# A Helical Minibinder for a Methanofollis HEAT Repeat Protein

Our starting design is a 69-residue minibinder that lays two helices against a PBS lyase HEAT domain repeat protein from Methanofollis.

Target sequence: MGKIEEMESAGDLDGIADKVRSGATSERVAAAWKLGAHGDEGVRRLMPLLLDGSLEERWRAAMGLTRAGEKAVDPLIGALASERPETRSAAAWALQEIGDRKAVKPLIKALEDSEDSCRWMAAACLIRFADEEGLKALEDALGKESEEGRGYIGLLAEGS

Starting design: IKEVQRQIRPTARYIQFLKVESHAAVKRAKKAGDKALVKKVRKDYKAIIEEFQLAVQLAEDRLAELLAQ

Structure prediction before any mutation:
């Protein structure tokens, strides 16, 4: 990561964002992760990629946003309403990794998502948060999922 | 050491998530009856999963270097 670290030392966060989009294969994820360490400035550069980027850019951006922690929570909750299913599920995954309980009610709403993977990720998040309200809502949702879906929810909820 | 370790586990979990996403996307393409889309979806997810697998490997290699010091 020599080039990305040089950019960081020079304060060139725009250059690092360029690496997320068009860097060498070994650089793209690392650049997103590095941006996440820069608080609001990192979030500001990662969110457009999550919302409007290519398929690959969205997955890279979500990874970086988990590092931003608390600063990414409100934008990620907003991303749960995206028209793009990959954006919604990536946002749910990032919220799970951040672990902020502010996301509980938005994730309960996501249990009714039209897309299987979005519902499964929301359910996994609520299992890991272990919040009483979330777990209560999850009981009904799990009964409506297929056996396959409940299996994937278990896989996604496994962590640590 | 701790910073490198912080990256590895979430990235490994993300790979598992991407595999679930790939399964869901392939299923949607099959329901649409679009064989070309099925192939594209598989190719695209394979590439991004490999990219994250490389990121995990690089982080693990760096951790091994630090521990050897």
């Amino acid at each position: 990561m020599g080039k990305i670290e040089e950019m960081e030392s020079a304060g060139d966060l725009d250059g690092i964002a360029d690496k997320v989009r068009s860097g060498a294969t070994s650089e793209r994820v690392a650049a997103a992760w590095k941006l996440g360490a820069h608080g609001d400035e990192g979030v500001r550069r990662l969110m457009p990629l999550l919302l409007d980027g290519s398929l690959e850019e969205r997955w890279r951006a979500a990874m970086g946003l988990t590092r931003a922690g608390e600063k990414a929570v409100d934008p990620l909750i907003g991303a749960l309403a995206s028209e793009r299913p990959e954006t919604r599920s990536a946002a749910a995954w990032a919220l799970q990794e951040i672990g902020d309980r502010k996301a509980v009610k938005p994730l309960i709403k996501a249990l009714e998502d039209s897309e299987d993977s979005c519902r499964w990720m929301a359910a996994a998040c609520l299992i890991r948060f272990a919040d009483e309200e979330g777990l209560k809502a999850l009981e009904d949702a799990l009964g409506k999922e297929s056996e396959e879906g409940r299996g994937y929810i278990g896989l996604l909820a496994e962590g640590s | 050491i701790k910073e490198v370790q912080r990256q590895i586990r979430p990235t490994a979990r993300y790979i598992q998530f991407l595999k679930v996403e790939s399964h869901a996307a392939v299923k949607r393409a099959k329901k649409a009856g679009d064989k070309a889309l099925v192939k594209k979806v598989r190719k695209d997810y394979k590439a991004i999963i490999e990219e994250f697998q490389l990121a995990v490997q690089l982080a693990e290699d760096r951790l091994a270097e630090l521990l050897a010091q």

The structures and binding outcomes here are all computational estimates, with no measurement behind them.

On the binder's first helix, Y14 and F17 sit against target W59 and W93. On the second, F52 covers target V29, W59, R60 and M63, while E51 pairs with target R28 and R60. Each candidate is built from the parent sequence, the best design so far. Edits always name binder residues, and the partners they touch belong to the target.

## The central aromatic patch and its flanks

We begin with Y14F. The tyrosine rests against target W59, M63 and W93 and hydrogen-bonds to the W59 backbone. The result is a predicted gain, and Y14F enters the parent sequence. Phenylalanine gives up the hydrogen bond, keeps those neighbors and adds A62, suggesting that this largely nonpolar pocket suits a ring without a hydroxyl.

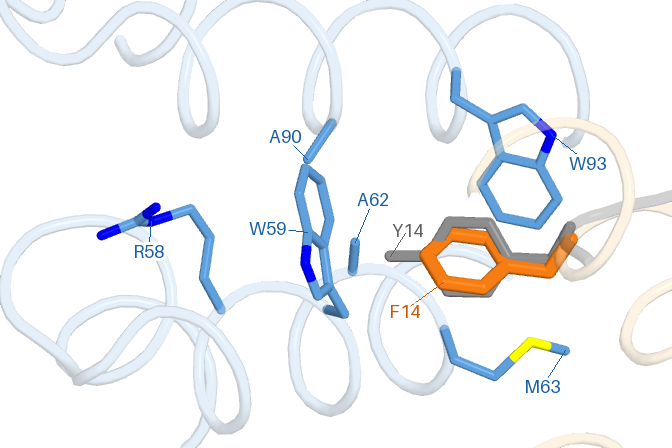
Y14F beside target W59, A62, M63 and W93, with the old side chain gray, the new one orange and target residues blue. The close-ups each come from a single predicted structure, whose polar contacts are dashed; only those that persist from model to model count as bonds in the text.

Next is D44E, on the second helix, where aspartate lies near the like charge of target E56. Predicted binding is about the same, so D44 stays. Glutamate only grazes L55 and is still negative, which probably leaves little to gain.

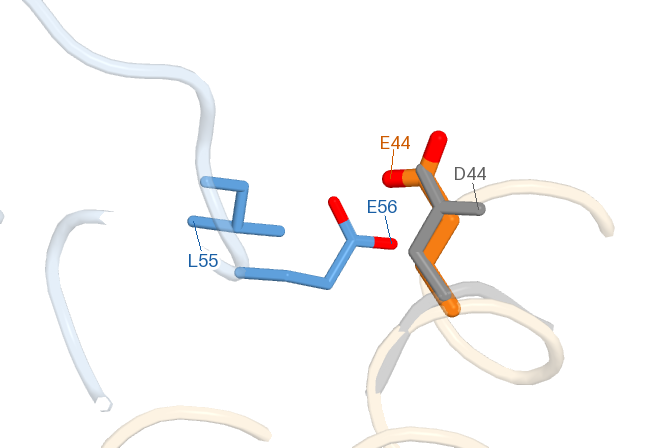
D44E with target L55 and E56.

Now take E3Q, R13M, R28L and E51D together. Each old residue forms salt bridges: E3 with target R67, R13 with E97, binder R28 with E86 and E115, and E51 with target R28 and R60. This candidate suffers a large predicted loss and is dropped. The binder cannot be placed reliably, so we have no new contacts to read. Removing or shortening so many charged side chains may be responsible.

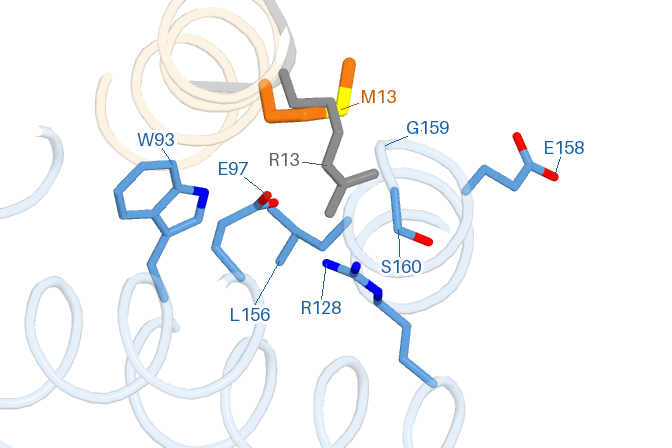
R13M with target W93, E97 and R128.

Another candidate combines P10R, F17M, L54F and L58V. P10 skims target M63, W93 and E97, while F17 nestles among W59, S89, A90, W93, M121 and L156. L54 meets T25 and S26, and L58 meets S26. We see a predicted loss and keep the parent. Arginine gains contacts, including a salt bridge to E97, but methionine misses S89 and A90, F54 loses T25, and V58 finds no stable partner. Thinner packing may outweigh what arginine adds.

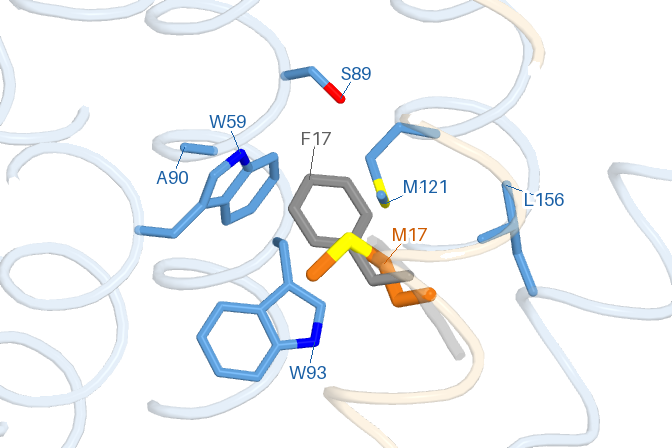
F17M among target W59, S89, A90, W93, M121 and L156.

Consider F14Y, I48R, E51K and L54F. F14 occupies the central pocket, I48 touches target E56 and W59, E51 pairs with target R28 and R60, and L54 meets T25 and S26. The predicted loss is large, and none of these edits is kept. R48 and K51 both engage E56, the arginine salt bridges vanish, F54 loses steady contact, and Y14 retains only W59 and W93. Reversing a charge beside arginines is a plausible cause, though that edit is not isolated.

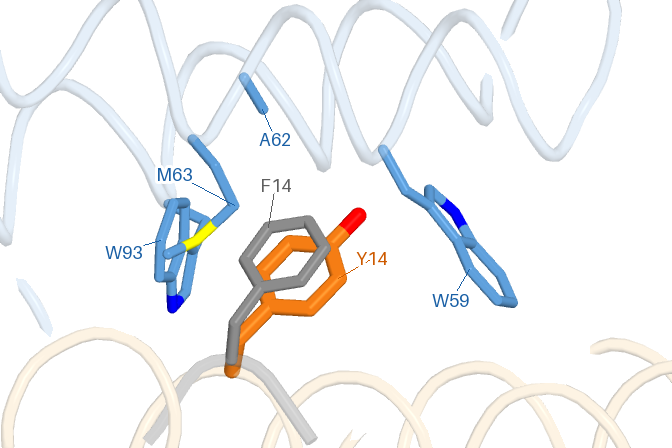
F14Y with target W59, A62, M63 and W93.

What about F17D alone? This ring reaches from target W59 and W93 across to M121 and L156. Replacing it brings a large predicted loss, so F17 remains. Aspartate hydrogen-bonds to W93 and pairs with R128, but it lies near negative E97 and abandons much of the pocket. New polar bonds apparently cannot repay the lost hydrophobic packing.

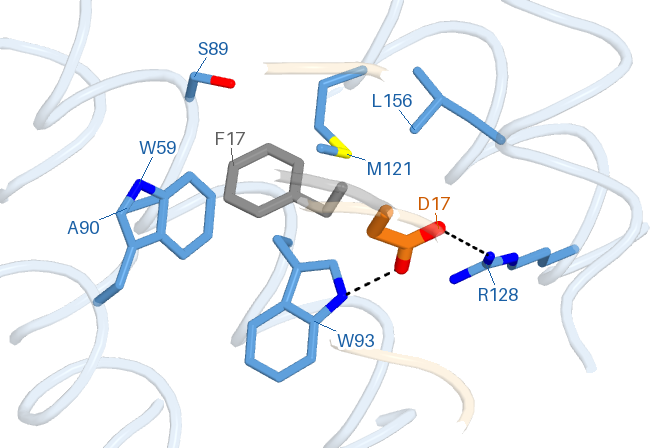
F17D with target W59, W93, M121, R128 and L156.

## Along the first helix

We turn to P10V, where proline makes only glancing contact with target M63, W93 and E97. This gives a predicted gain and is carried forward. Valine settles against W33 and M63, while binder R6 picks up W33 and a hydrogen bond to the T66 backbone. Better packing probably helps, as may restoring the backbone NH that proline lacks for helical hydrogen bonding.

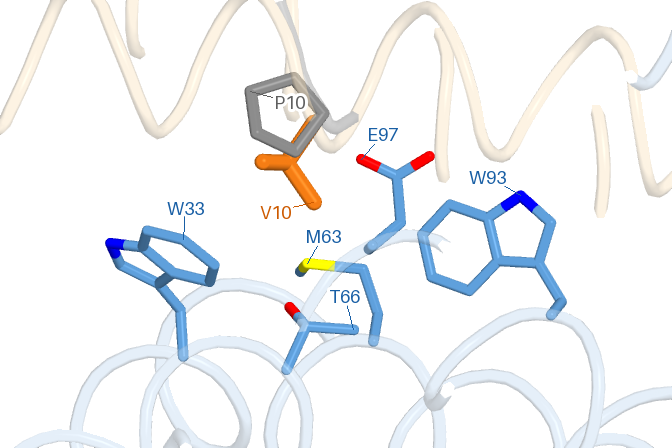
P10V near target W33, M63, T66 and W93.

The next candidate carries E3F, V10I, R13P and F14Y. In the parent, E3 and R13 pair with target R67 and E97, V10 touches W33 and M63, and F14 fills the pocket beside A62. A predicted loss follows, leaving the parent unchanged. I10 adds W93, but F3 and P13 cannot form the salt bridges, and Y14 trades A62 for its backbone hydrogen bond. Proline may strain the helix, and tyrosine undoes an earlier gain.

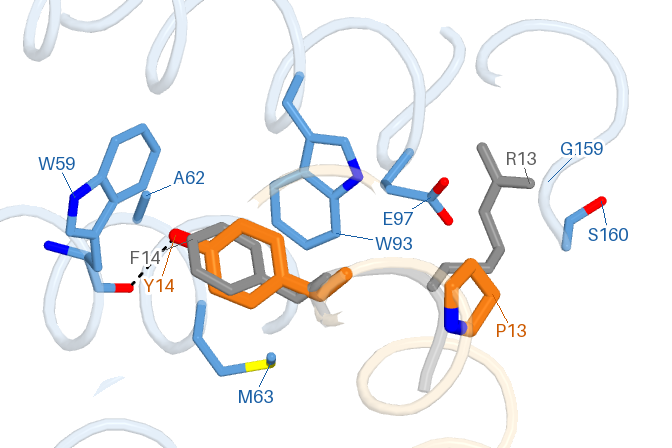
R13P and F14Y with target W59, M63, W93, E97 and S160.

Farther along comes E21N. Glutamate touches target W59 and hydrogen-bonds to S89 and S117. The prediction hardly moves, and the edit is set aside. Asparagine keeps the same contacts, so these serines seem not to need a charged partner.

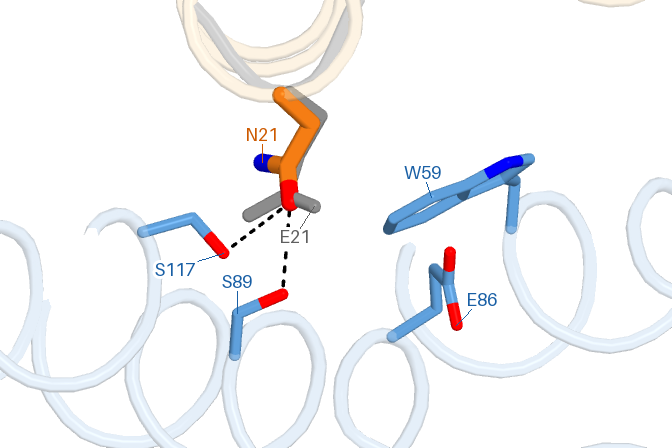
E21N with target W59, S89 and S117.

With H23Y, we replace a histidine that leans on target W120 and Y152 and hydrogen-bonds to E148. There is no clear predicted change, and the parent stands. Tyrosine lies more fully against E148 but appears to do much the same job.

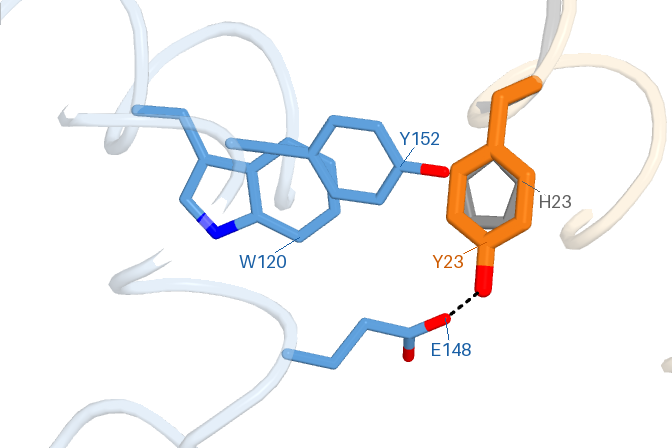
H23Y with target W120, E148 and Y152.

Q7H changes a glutamine lying against target W33. This candidate is predicted to match the parent, so Q7 stays. Histidine also touches W33, and its ring finds no new partner.

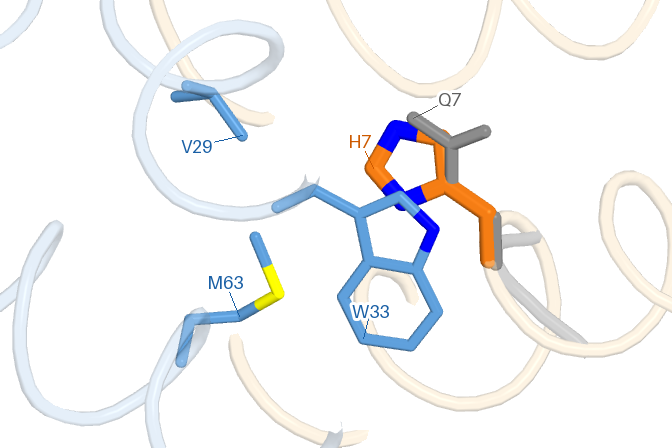
Q7H near target V29, W33 and M63.

Then we have R13N. Arginine pairs with target E97, touches S160 and hydrogen-bonds to Q96 and the E158 backbone, but sits near positive R128. Predicted binding holds level, and R13 is retained. Asparagine hydrogen-bonds to E97 and meets W93, G159 and S160. Relief from repulsion may offset the lost salt bridge.

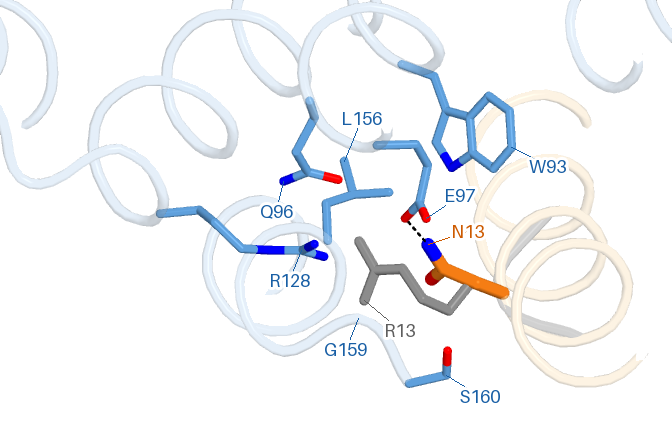
R13N with target W93, Q96, E97, R128 and S160.

## Across both helices

Now combine E21N, H23Y, R28K and I48S. E21 bonds to target S89 and S117, H23 bonds to E148, binder R28 pairs with E86 and E115, and I48 touches E56 and W59. Together they yield a predicted gain, and all four join the parent sequence. N21 keeps the S89 bond, Y23 lies against W120, E148 and Y152, K28 keeps E115, and S48 scarcely reaches the target. The contacts do not explain the gain. Since E21N and H23Y are each neutral alone, it may come from the other edits or from the combination.

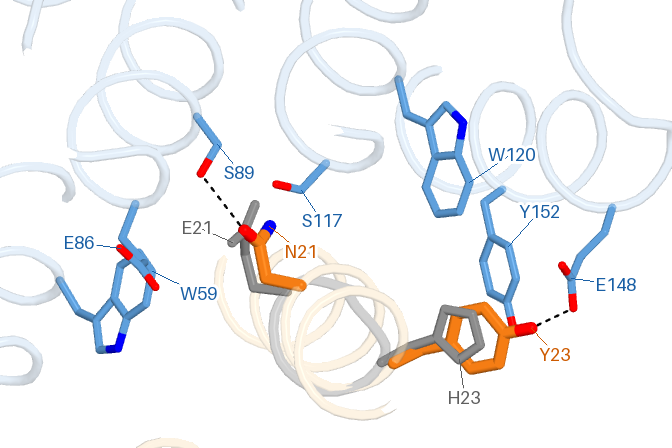
H23Y and E21N with target S89, S117, W120, E148 and Y152.

Y23K replaces the ring that touches target W120 and Y152 and bonds to E148. We find neither a predicted gain nor a loss, and keep Y23. Lysine touches only Y152, but binder A24 now meets W120, perhaps compensating.

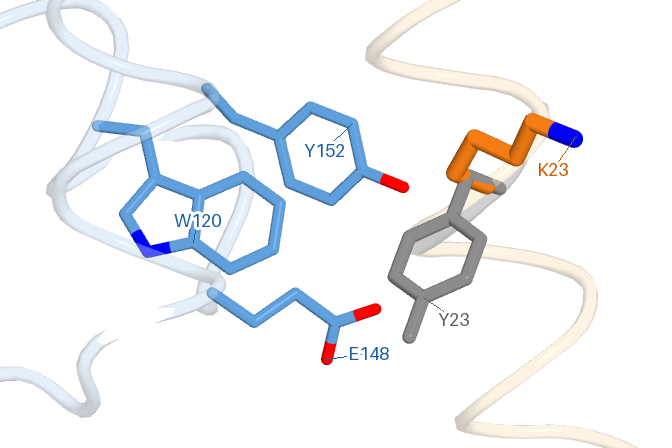
Y23K with target W120, E148 and Y152.

Q7K revisits the glutamine beside target W33. The prediction is essentially unchanged, and so is the parent. Lysine maintains the contact, probably through its hydrocarbon stem.

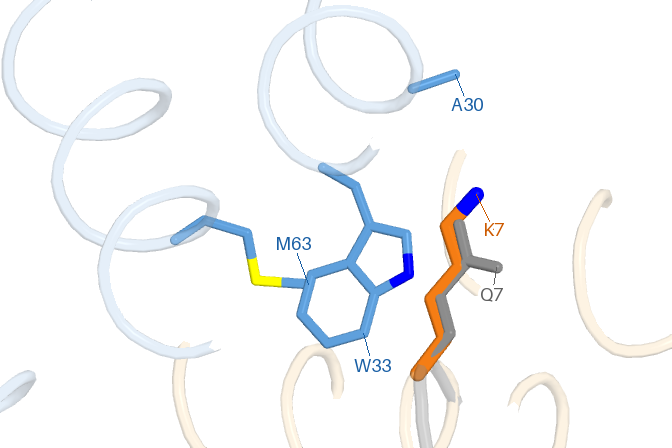
Q7K near target A30, W33 and M63.

Take Q7M, N21H, E51V and L58W. Q7 touches target W33, N21 bonds to S89, E51 pairs with target R28 and R60, and L58 meets S26. The outcome is a predicted loss, and the candidate is discarded. M7 adds V29 and A30, H21 adds W59, E86 and S117, and W58 shifts to A30. Valine, however, touches only T25, and its missing salt bridges may outweigh those additions.

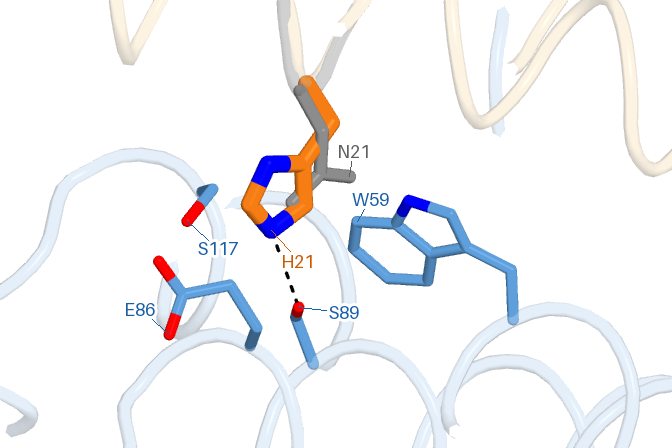
N21H with target W59, E86, S89 and S117.

Another set is V10L, F14M, N21Q and Y45M. V10 touches target W33, M63 and W93, F14 touches W59, M63 and W93, N21 bonds to S89, and Y45 rests on W59. Predicted binding stays comparable, so the parent is kept. L10 exchanges W93 for E97 and the others retain their partners, suggesting that chemically similar side chains can serve here.

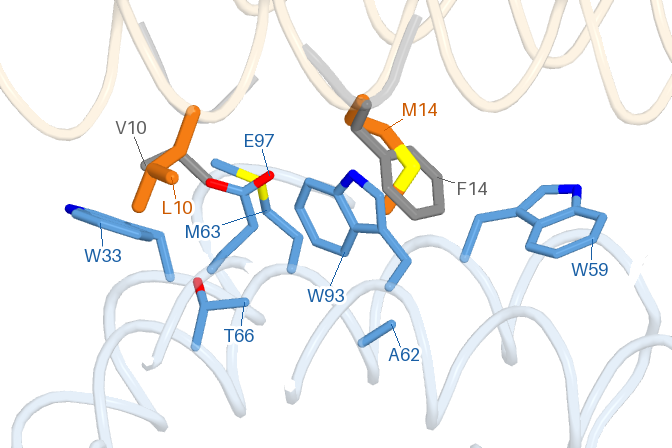
V10L and F14M with target W33, W59, M63, W93 and E97.

## The whole interface

The best design carries P10V, Y14F, E21N, H23Y, R28K and I48S. It shows a large predicted gain over the start, and its interface is modelled with confidence.

Best design: IKEVQRQIRVTARFIQFLKVNSYAAVKKAKKAGDKALVKKVRKDYKASIEEFQLAVQLAEDRLAELLAQ

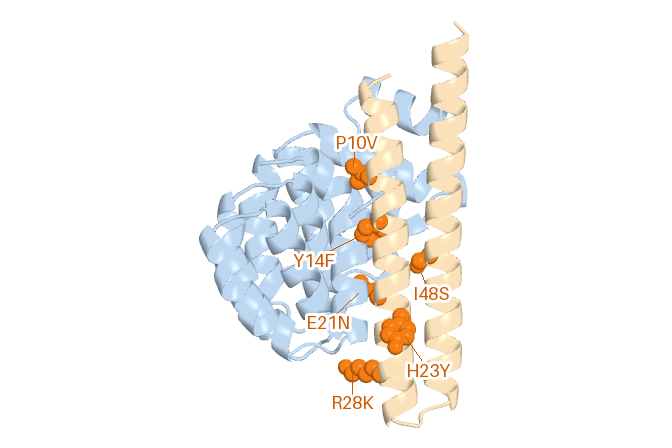
The final complex, with the target pale blue, the binder pale orange and side chains that differ from the start as orange spheres.

So what does this target want? The predictions favor a hydrophobic stripe along the binder's first helix, facing target W33, W59, M63 and W93: valine at position 10 and phenylalanine at 14 and 17. Leucine at 10 and methionine at 14 are tolerated in combination. Around that stripe there is latitude, with hydrogen-bonding side chains serving at 13 and 21 and several choices at 7 and 23.

On the second helix, the predictions favor keeping glutamate at 51 opposite target R28 and R60, although that evidence comes only from grouped edits. They argue against aspartate at 17, tyrosine at 14, proline within the first helix's contact stretch, and stripping several salt bridges at once.